# An antibody Fv against the helical surface of kinetoplastid membrane protein 11C

A histidine, able both to pack against side chains and to form hydrogen bonds, lay amid the phenylalanines, methionines and lysines of a largely helical site on kinetoplastid membrane protein 11C from Leishmania infantum. An antibody Fv directed at this site was mutated in rounds, each starting from the best design so far, termed the template. All structures were computed, and every effect on binding was a prediction drawn from them rather than a measurement.

Target sequence: MATTYEEFSAKLDRLDEEFNRKMQEQNAKFFADKPDESTLSPEMKEHYEKFERMIREHTEKFNKKMHEHSEHFKQKFAELLEQQKAAQYPSK

Starting Fv: VH: QITLKESGPTLVKPTQTLTLTCTVSGFDLDDYFMNWIRQPPGKALEWLGVIAGILYKLYNAAFMSRLTITKDNSKNQVVLTMNNMDPVDTATYYCARIDPGEHVNDLDYWGQGTLVTVSS VL: DIQMTQSPSSLSASVGDRVTITCKASQDIYIFLAWYQQKPGKAPKLLIYDASTLETGVPDRFSGSGYGTDFTFTISSLQPEDIATYFCQQALLFPFTFGQGTKLEIK

Co-folded model of the target and the binder:
Amino acid sequence: MATTYEEFSAKLDRLDEEFNRKMQEQNAKFFADKPDESTLSPEMKEHYEKFERMIREHTEKFNKKMHEHSEHFKQKFAELLEQQKAAQYPSK
Amino acid sequence: QITLKESGPTLVKPTQTLTLTCTVSGFDLDDYFMNWIRQPPGKALEWLGVIAGILYKLYNAAFMSRLTITKDNSKNQVVLTMNNMDPVDTATYYCARIDPGEHVNDLDYWGQGTLVTVSS
Amino acid sequence: DIQMTQSPSSLSASVGDRVTITCKASQDIYIFLAWYQQKPGKAPKLLIYDASTLETGVPDRFSGSGYGTDFTFTISSLQPEDIATYFCQQALLFPFTFGQGTKLEIK
């Protein structure tokens, strides 16, 4: 069954969304024992914020790598479709 | 210049508590995720857990009931404590780091490991 | 947990040979696979991450490929200093899991 670019692209977009949810769920485990912020010294609050930022940036890097790979697949699929079209209707 | 070195006892009796120390140099522990991994003889490596900050740690569910990972930045140390040791816990224990700014979950530097034997 | 199956468990080859090692994941890990080299009594060394990206300072005779569940590690022309155990790691989900290793020897 022939797949259109739009069908292929929509499939990869759904995979990206599923991946993002999976990574969010996994990294939420780091925050399961979140402390009461009112019990922390100013120095500990700064450390807390630093580690939250590190974990968020780490998750964003996963999502960025996945998205870039999915966009690469879309581009390669578009190139394949153009090659097939060119092979059927070669320029004279 | 980046080094990690595991230290602690090489022989532990069953039921005793194991404490291993990973001493690091060449980087700030607060910028990295620090991991403990072990390898039983003839078996695959097993990930034990990770610590990113004092409050930010995860343990492998298979070990979490008897496992604690802590760190002390002033001493450049990450400490593994494992209660109720059994002969099946005989393994080479490694510490390793993740640079969350460059890698996602790849372990870019490891210690050379320390063999812990659990025997009567 | 994601199981990693690595093959072969040992391999013997001559200097100059092409060497191939495979890892298979029990579920989709996309590109998030790393390869390590470990010599006896030494720390493991990261060679390849994201399935195919060489770590800085790693010779280009080492390469990796794959996506999803099937991954391949290749040494294009084996050198004497490449004698080591090689293992893969899925770097996607906790707990991180590893292949059992491939011991590489020179004939």
């Amino acid at each position: 069954m022939a797949t259109t670019y739009e069908e292929f692209s929509a499939k990869l977009d759904r995979l990206d969304e599923e991946f993002n949810r999976k990574m969010q769920e996994q990294n939420a485990k780091f925050f399961a024992d979140k402390p009461d912020e009112s019990t922390l010294s100013p120095e500990m609050k700064e450390h807390y914020e630093k580690f939250e930022r590190m974990i968020r940036e780490h998750t964003e890097k996963f999502n960025k790598k996945m998205h870039e790979h999915s966009e690469h697949f879309k581009q390669k699929f578009a190139e394949l479709l153009e090659q097939q079209k060119a092979a059927q209707y070669p320029s004279k | 210049q980046i080094t990690l070195k595991e230290s602690g006892p090489t022989l532990v009796k069953p039921t005793q508590t194991l404490t291993l120390t990973c001493t690091v140099s060449g980087f700030d522990l607060d910028d990295y995720f620090m991991n403990w991994i072990r390898q039983p003889p003839g078996k695959a490596l097993e990930w034990l857990g990770v610590i990113a900050g004092i409050l930010y740690k995860l343990y492998n569910a298979a070990f979490m009931s008897r496992l604690t990972i802590t760190k002390d930045n002033s001493k450049n140390q990450v400490v593994l404590t494992m209660n109720n040791m059994d002969p099946v816990d005989t393994a080479t224990y490694y510490c390793a780091r993740i640079d969350p700014g460059e890698h996602v979950n790849d372990l870019d530097y490891w210690g050379q490991g320390t063999l812990v034997t659990v025997s009567s | 947990d994601i199981q990693m199956t690595q093959s072969p468990s040992s391999l013997s080859a001559s200097v100059g040979d092409r060497v191939t090692i495979t890892c298979k994941a029990s579920q989709d890990i996309y590109i998030f696979l790393a390869w390590y080299q470990q010599k006896p009594g030494k720390a493991p060394k990261l060679l390849i991450y994201d399935a195919s990206t060489l770590e800085t300072g790693v010779p280009d005779r080492f390469s990796g490929s794959g996506y999803g569940t099937d991954f391949t590690f290749t040494i294009s022309s084996l050198q004497p200093e490449d004698i080591a155990t090689y293992f893969c790691q899925q770097a996607l989900l906790f707990p991180f899991t590893f292949g059992q290793g491939t011991k590489l020897e020179i004939k």

Residues were numbered sequentially along each chain, without an antibody numbering scheme. Binder residues carry the label VH or VL, and unlabelled residues belong to the target.

## CDR-H3 and the flanking loops

In the starting model, CDR-H3 lay against the histidine, H58, and the nearby K61 and F62. CDR-H2 covered an aromatic patch around F30, Y48 and F51, while VL reached from F19 to F73.

The first round combined D to Y at VH position 30, D to E at VH position 31 and V to R at VH position 104. With these mutations, the predicted hold on the target loosened. VH D30 had rested against F51, VH D31 had formed a salt bridge with K50, and VH V104 had contacted K61, F62 and K65 while its backbone bonded to H58. Arginine near those lysines may have been repelled, but the mutant could not be placed reliably, so the cause remained unknown.

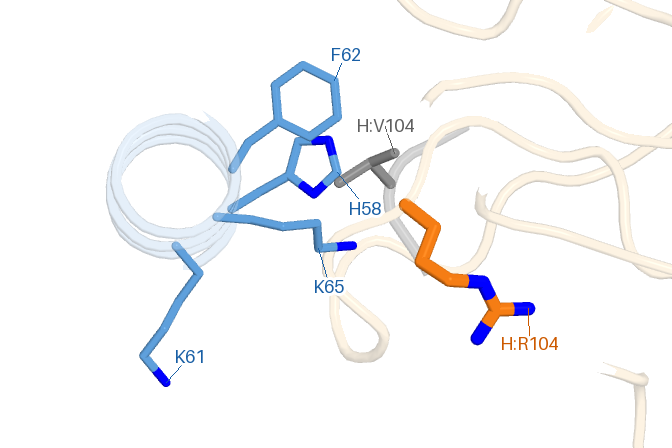
V to R at VH position 104 is shown beside H58, K61, F62 and K65, with the old side chain gray, the new one orange and target residues blue. Throughout, dashed lines are the polar contacts of just the one model drawn; the description keeps to bonds found in a majority of the models.

In the second round, V to G at VH position 104 was predicted to favor binding, and the mutant became the template. Glycine gave up the valine's contacts and only grazed H58, F62 and K65, but the backbone of VH P100 gained a hydrogen bond to H58. Removing a branched side chain may have let the loop settle more comfortably against the helix.

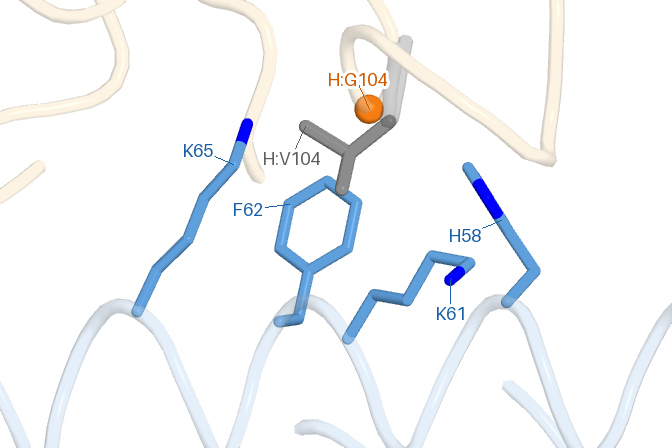
V to G at VH position 104 is shown with H58, K61, F62 and K65.

The third round introduced L to V at VH position 58, I to H at VL position 31 and F to N at VL position 94. Owing to this combination, the modelled interaction was undermined. VH V58 still met K29 and F30, and VL H31 added a hydrogen bond to H69. VL N94 kept the backbone bond to Q26 but lost the aromatic contact with F30, while VH P100 and VH N105 lost their hydrogen bonds to H58. These losses plausibly outweighed the gains, although no single mutation could be blamed.

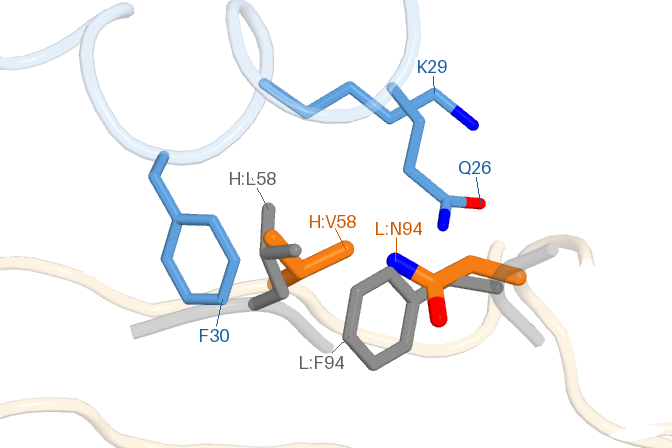
F to N at VL position 94 and L to V at VH position 58 are shown with Q26, K29 and F30.

Once L to F at VH position 55, G to Y at VH position 101 and E to L at VH position 102 were made in the fourth round, the Fv was expected to grip more tightly than the template, and all three were carried forward. Where VH L55 had contacted Y48, phenylalanine also reached P35, L40, M44 and H47, a largely nonpolar surface. VH Y101 lay against M54 and made a backbone hydrogen bond to K61, which the glycine had scarcely met. Neither residue at VH position 102 held a lasting contact. The round did not separate their contributions.

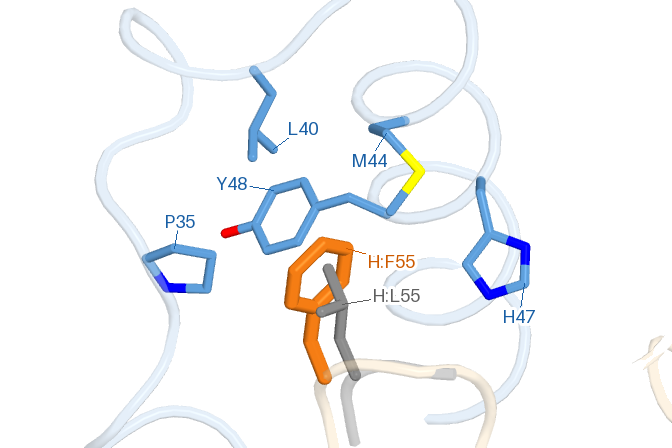
L to F at VH position 55 is shown with P35, L40, M44, H47 and Y48.

## The surface around F19, Q26 and F62

With Y to F at VL position 30, in the fifth round, the predicted hold loosened sharply. Phenylalanine retained the tyrosine's contacts with F19 and M66 and added L15, so local packing did not explain the decline. Distant contacts shifted, including loss of the backbone bond from VH D30 to K50, but their connection to the missing hydroxyl was unclear.

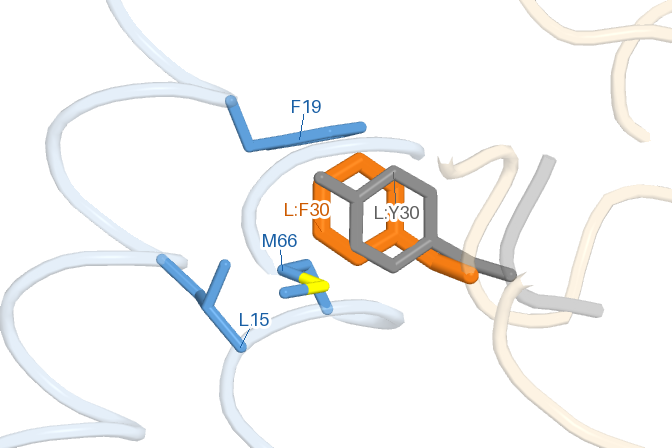
Y to F at VL position 30 is shown with L15, F19 and M66.

In the sixth round, N to D at VH position 105 had a neutral influence on computed binding and was not retained. Aspartate preserved the hydrogen bond to H58 and the contact with F62, and added a salt bridge to K61. The cost of stripping water from a charged group may have cancelled the benefit of pairing it.

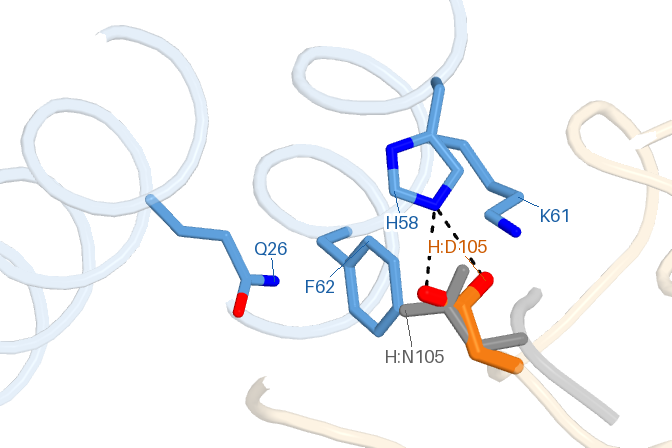
N to D at VH position 105 is shown with Q26, H58, K61 and F62.

Due to L to T at VL position 93, in the seventh round, the modelled interaction was weakened. Leucine had only brushed M23 and Q26, whereas threonine formed a hydrogen bond to Q26. However, VL F94 lost its backbone bond to that same glutamine, and VL L92 lost contact with M23. The new polar contact seemed to come at its neighbours' expense.

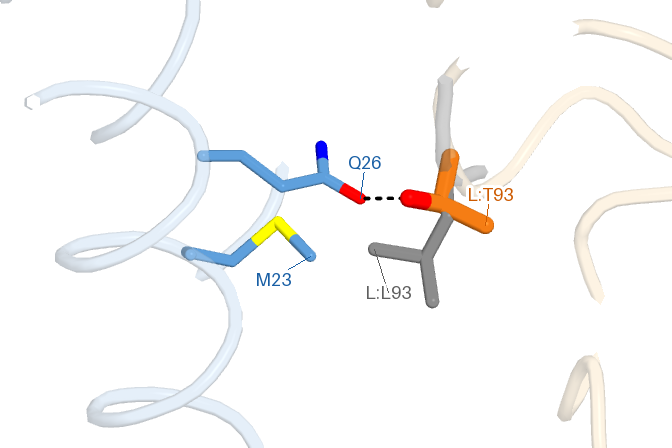
L to T at VL position 93 is shown with M23 and Q26.

## The Y48 patch and the stretch from K61 to H69

Once F to L at VH position 55 had restored the original residue in the eighth round, the Fv was expected to grip about as tightly as the template, which kept its phenylalanine. Leucine maintained contact with Y48 but relinquished P35, L40, M44 and H47. The ring's wider footprint therefore appeared to add little, suggesting that the fourth round's gain owed more to VH position 101 or 102.

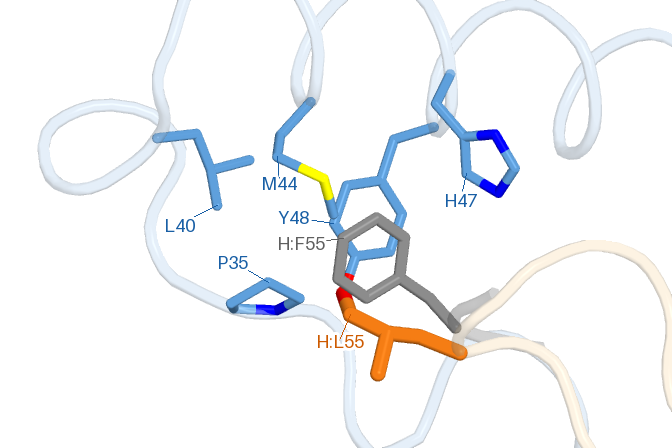
F to L at VH position 55 is shown with P35, L40, M44, H47 and Y48.

In the ninth round, L to S at VH position 102 slightly favored predicted binding and entered the template. Leucine had made no persistent contact, and serine merely skimmed K61. A small polar residue may have suited this apparently exposed position better than a hydrophobic one. The earlier gain thus more probably reflected VH Y101 or the removal of VH E102 than the leucine itself.

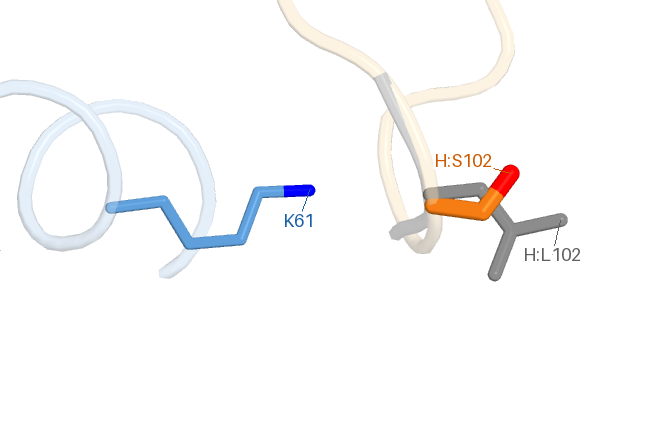
L to S at VH position 102 is shown with K61.

With Y to L at VH position 56, in the tenth round, the computed hold was essentially unchanged, and tyrosine stayed. Leucine lost the hydrogen bond to the backbone of Y48 but still contacted F30, F31, Y48, F51, E52 and I55. Hydrophobic bulk seemed to matter more in this patch than the ring or its hydroxyl.

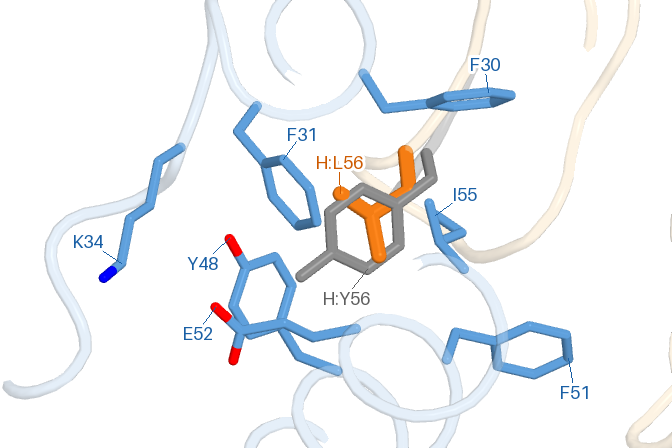
Y to L at VH position 56 is shown with F30, F31, Y48, F51, E52 and I55.

In the eleventh round, I to F at VL position 31 had a neutral influence on predicted binding and was set aside. Phenylalanine added M66 to the existing contacts with K65 and H69, while across the interface VH F55 lost H47 and Y48. The local gain may have been offset there.

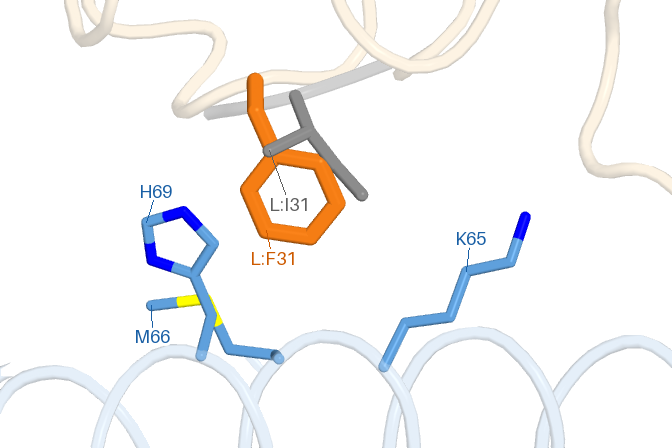
I to F at VL position 31 is shown with K65, M66 and H69.

## CDR-H1 and CDR-H3 along K50 to K65

The twelfth round combined D to L at VH position 30, Y to V at VH position 56 and P to W at VH position 100. As a result, the modelled interaction was severely undermined. VH L30 met H47 in place of K50 and F51, and the short VH V56 reached only F30 and F51. VH W100 lay against F30, I55 and H58 but lacked the proline's backbone bonds to H58 and K61, and VH F33 lost M54 and H58. With every VH binding loop altered, the damage could not be apportioned.

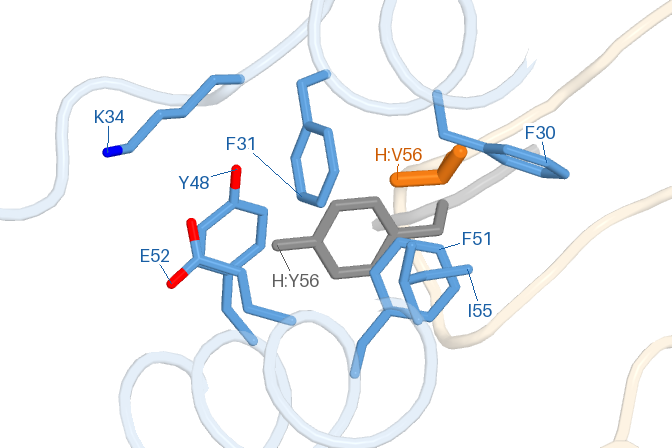
Y to V at VH position 56 is shown with F30, F31, Y48, F51, E52 and I55.

Once F to L at VH position 33 was made in the thirteenth round, the Fv was expected to grip more loosely than the template. The ring had spanned F51, M54, I55 and H58, whereas leucine made only glancing contact with M54 and H58. Although adequate at VH positions 55 and 56, leucine apparently lacked the breadth to bridge these helical turns.

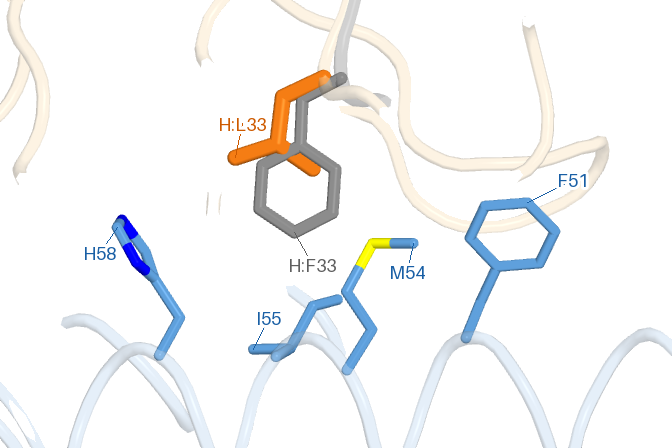
F to L at VH position 33 is shown with F51, M54, I55 and H58.

With H to D at VH position 103, G to Y at VH position 104 and L to H at VL position 93, in the fourteenth round, the predicted hold loosened greatly. The backbone bond from VH position 103 moved from K61 to K65, VH Y104 hardly reached K65, and VH P100 lost its bond to H58. VL H93 contacted K22 as the leucine had. Restored bulk at VH position 104 may have displaced the loop, in keeping with the first two rounds, but that effect was not isolated.

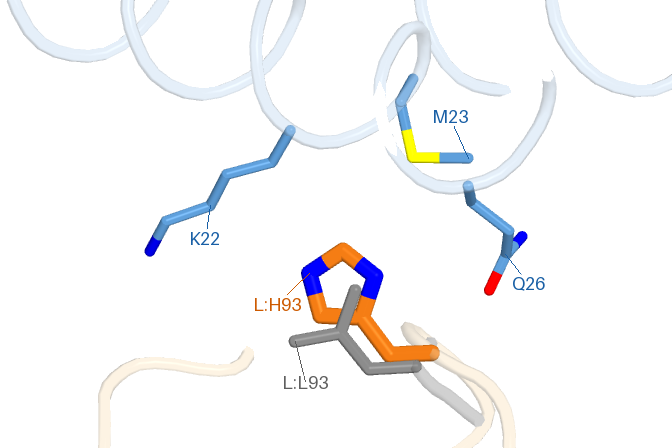
L to H at VL position 93 is shown with K22, M23 and Q26.

In the fifteenth round, P to D at VH position 100 strongly disfavored computed binding. Aspartate kept the backbone bond to K61 but lost both the packing and the hydrogen bond at H58. The backbones of VH S102 and VH H103 engaged K65, and the salt bridge between VH D31 and K50 disappeared. Proline's rigid ring had probably both shaped the loop and provided a nonpolar surface for the histidine.

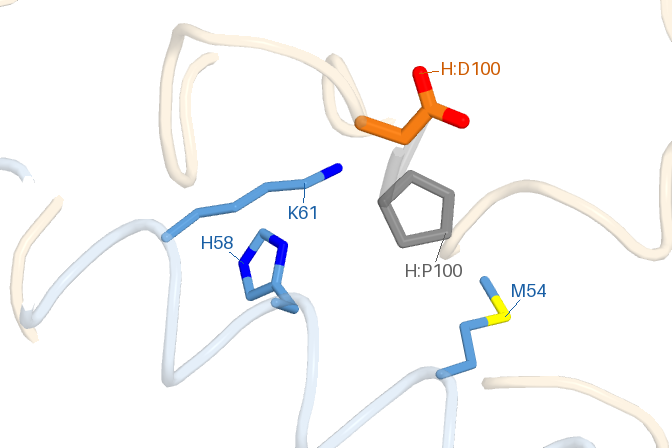
P to D at VH position 100 is shown with M54, H58 and K61.

Due to D to M at VH position 30, in the sixteenth round, the predicted interaction was undermined. Methionine still touched F51, but the backbone bond to K50 was lost, as were CDR-H2 contacts such as that of VH I54 with M44. A short acidic residue may have positioned CDR-H1 better beside the lysine, consistent with the decline of the combinations carrying tyrosine or leucine here.

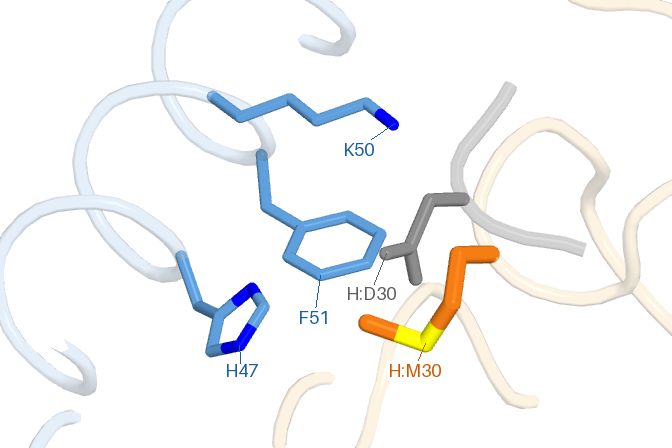
D to M at VH position 30 is shown with H47, K50 and F51.

## The interface as a whole

The best design was the template established in the ninth round. It differed from the start only in VH, by L to F at position 55, G to Y at position 101, E to S at position 102 and V to G at position 104. Its predicted binding was far better than that of the starting Fv, although confidence in the modelled interface was moderate.

Final Fv: VH: QITLKESGPTLVKPTQTLTLTCTVSGFDLDDYFMNWIRQPPGKALEWLGVIAGIFYKLYNAAFMSRLTITKDNSKNQVVLTMNNMDPVDTATYYCARIDPYSHGNDLDYWGQGTLVTVSS VL: DIQMTQSPSSLSASVGDRVTITCKASQDIYIFLAWYQQKPGKAPKLLIYDASTLETGVPDRFSGSGYGTDFTFTISSLQPEDIATYFCQQALLFPFTFGQGTKLEIK

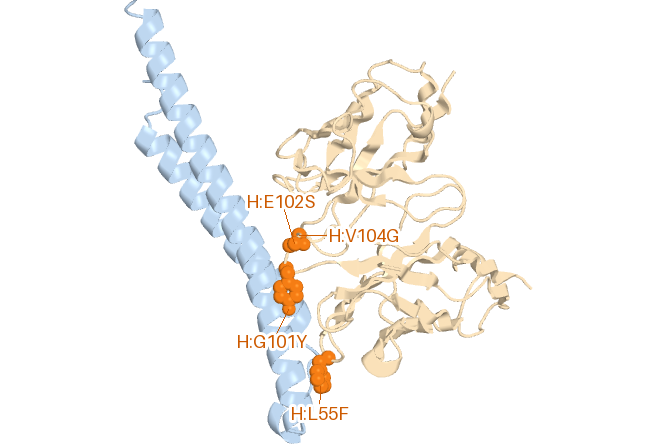
The final complex is shown with the target pale blue, the Fv pale orange and the side chains that differ from the start as orange spheres.

At the centre of the site, the predictions favored a CDR-H3 whose backbone could bond to H58 and K61, with proline at VH position 100 and glycine at VH position 104. Serine was slightly preferred to leucine at VH position 102, and either asparagine or aspartate served at VH position 105. VH Y101 was a plausible contributor, though never tested alone. Beside this loop, the models preferred an aromatic ring at VH position 33 and aspartate at VH position 30, and accepted either leucine or an aromatic residue at VH positions 55 and 56. In VL, they favored tyrosine at position 30 and leucine at position 93, with VL F94 retained against Q26 and F30.

The predictions argued against adding bulk at VH position 104, replacing VH P100 or VH D30, shrinking VH F33 and removing the hydroxyl of VL Y30. An added salt bridge or a wider hydrophobic footprint was not enough by itself to improve predicted binding, and the favored designs kept their packing and hydrogen bonds around H58.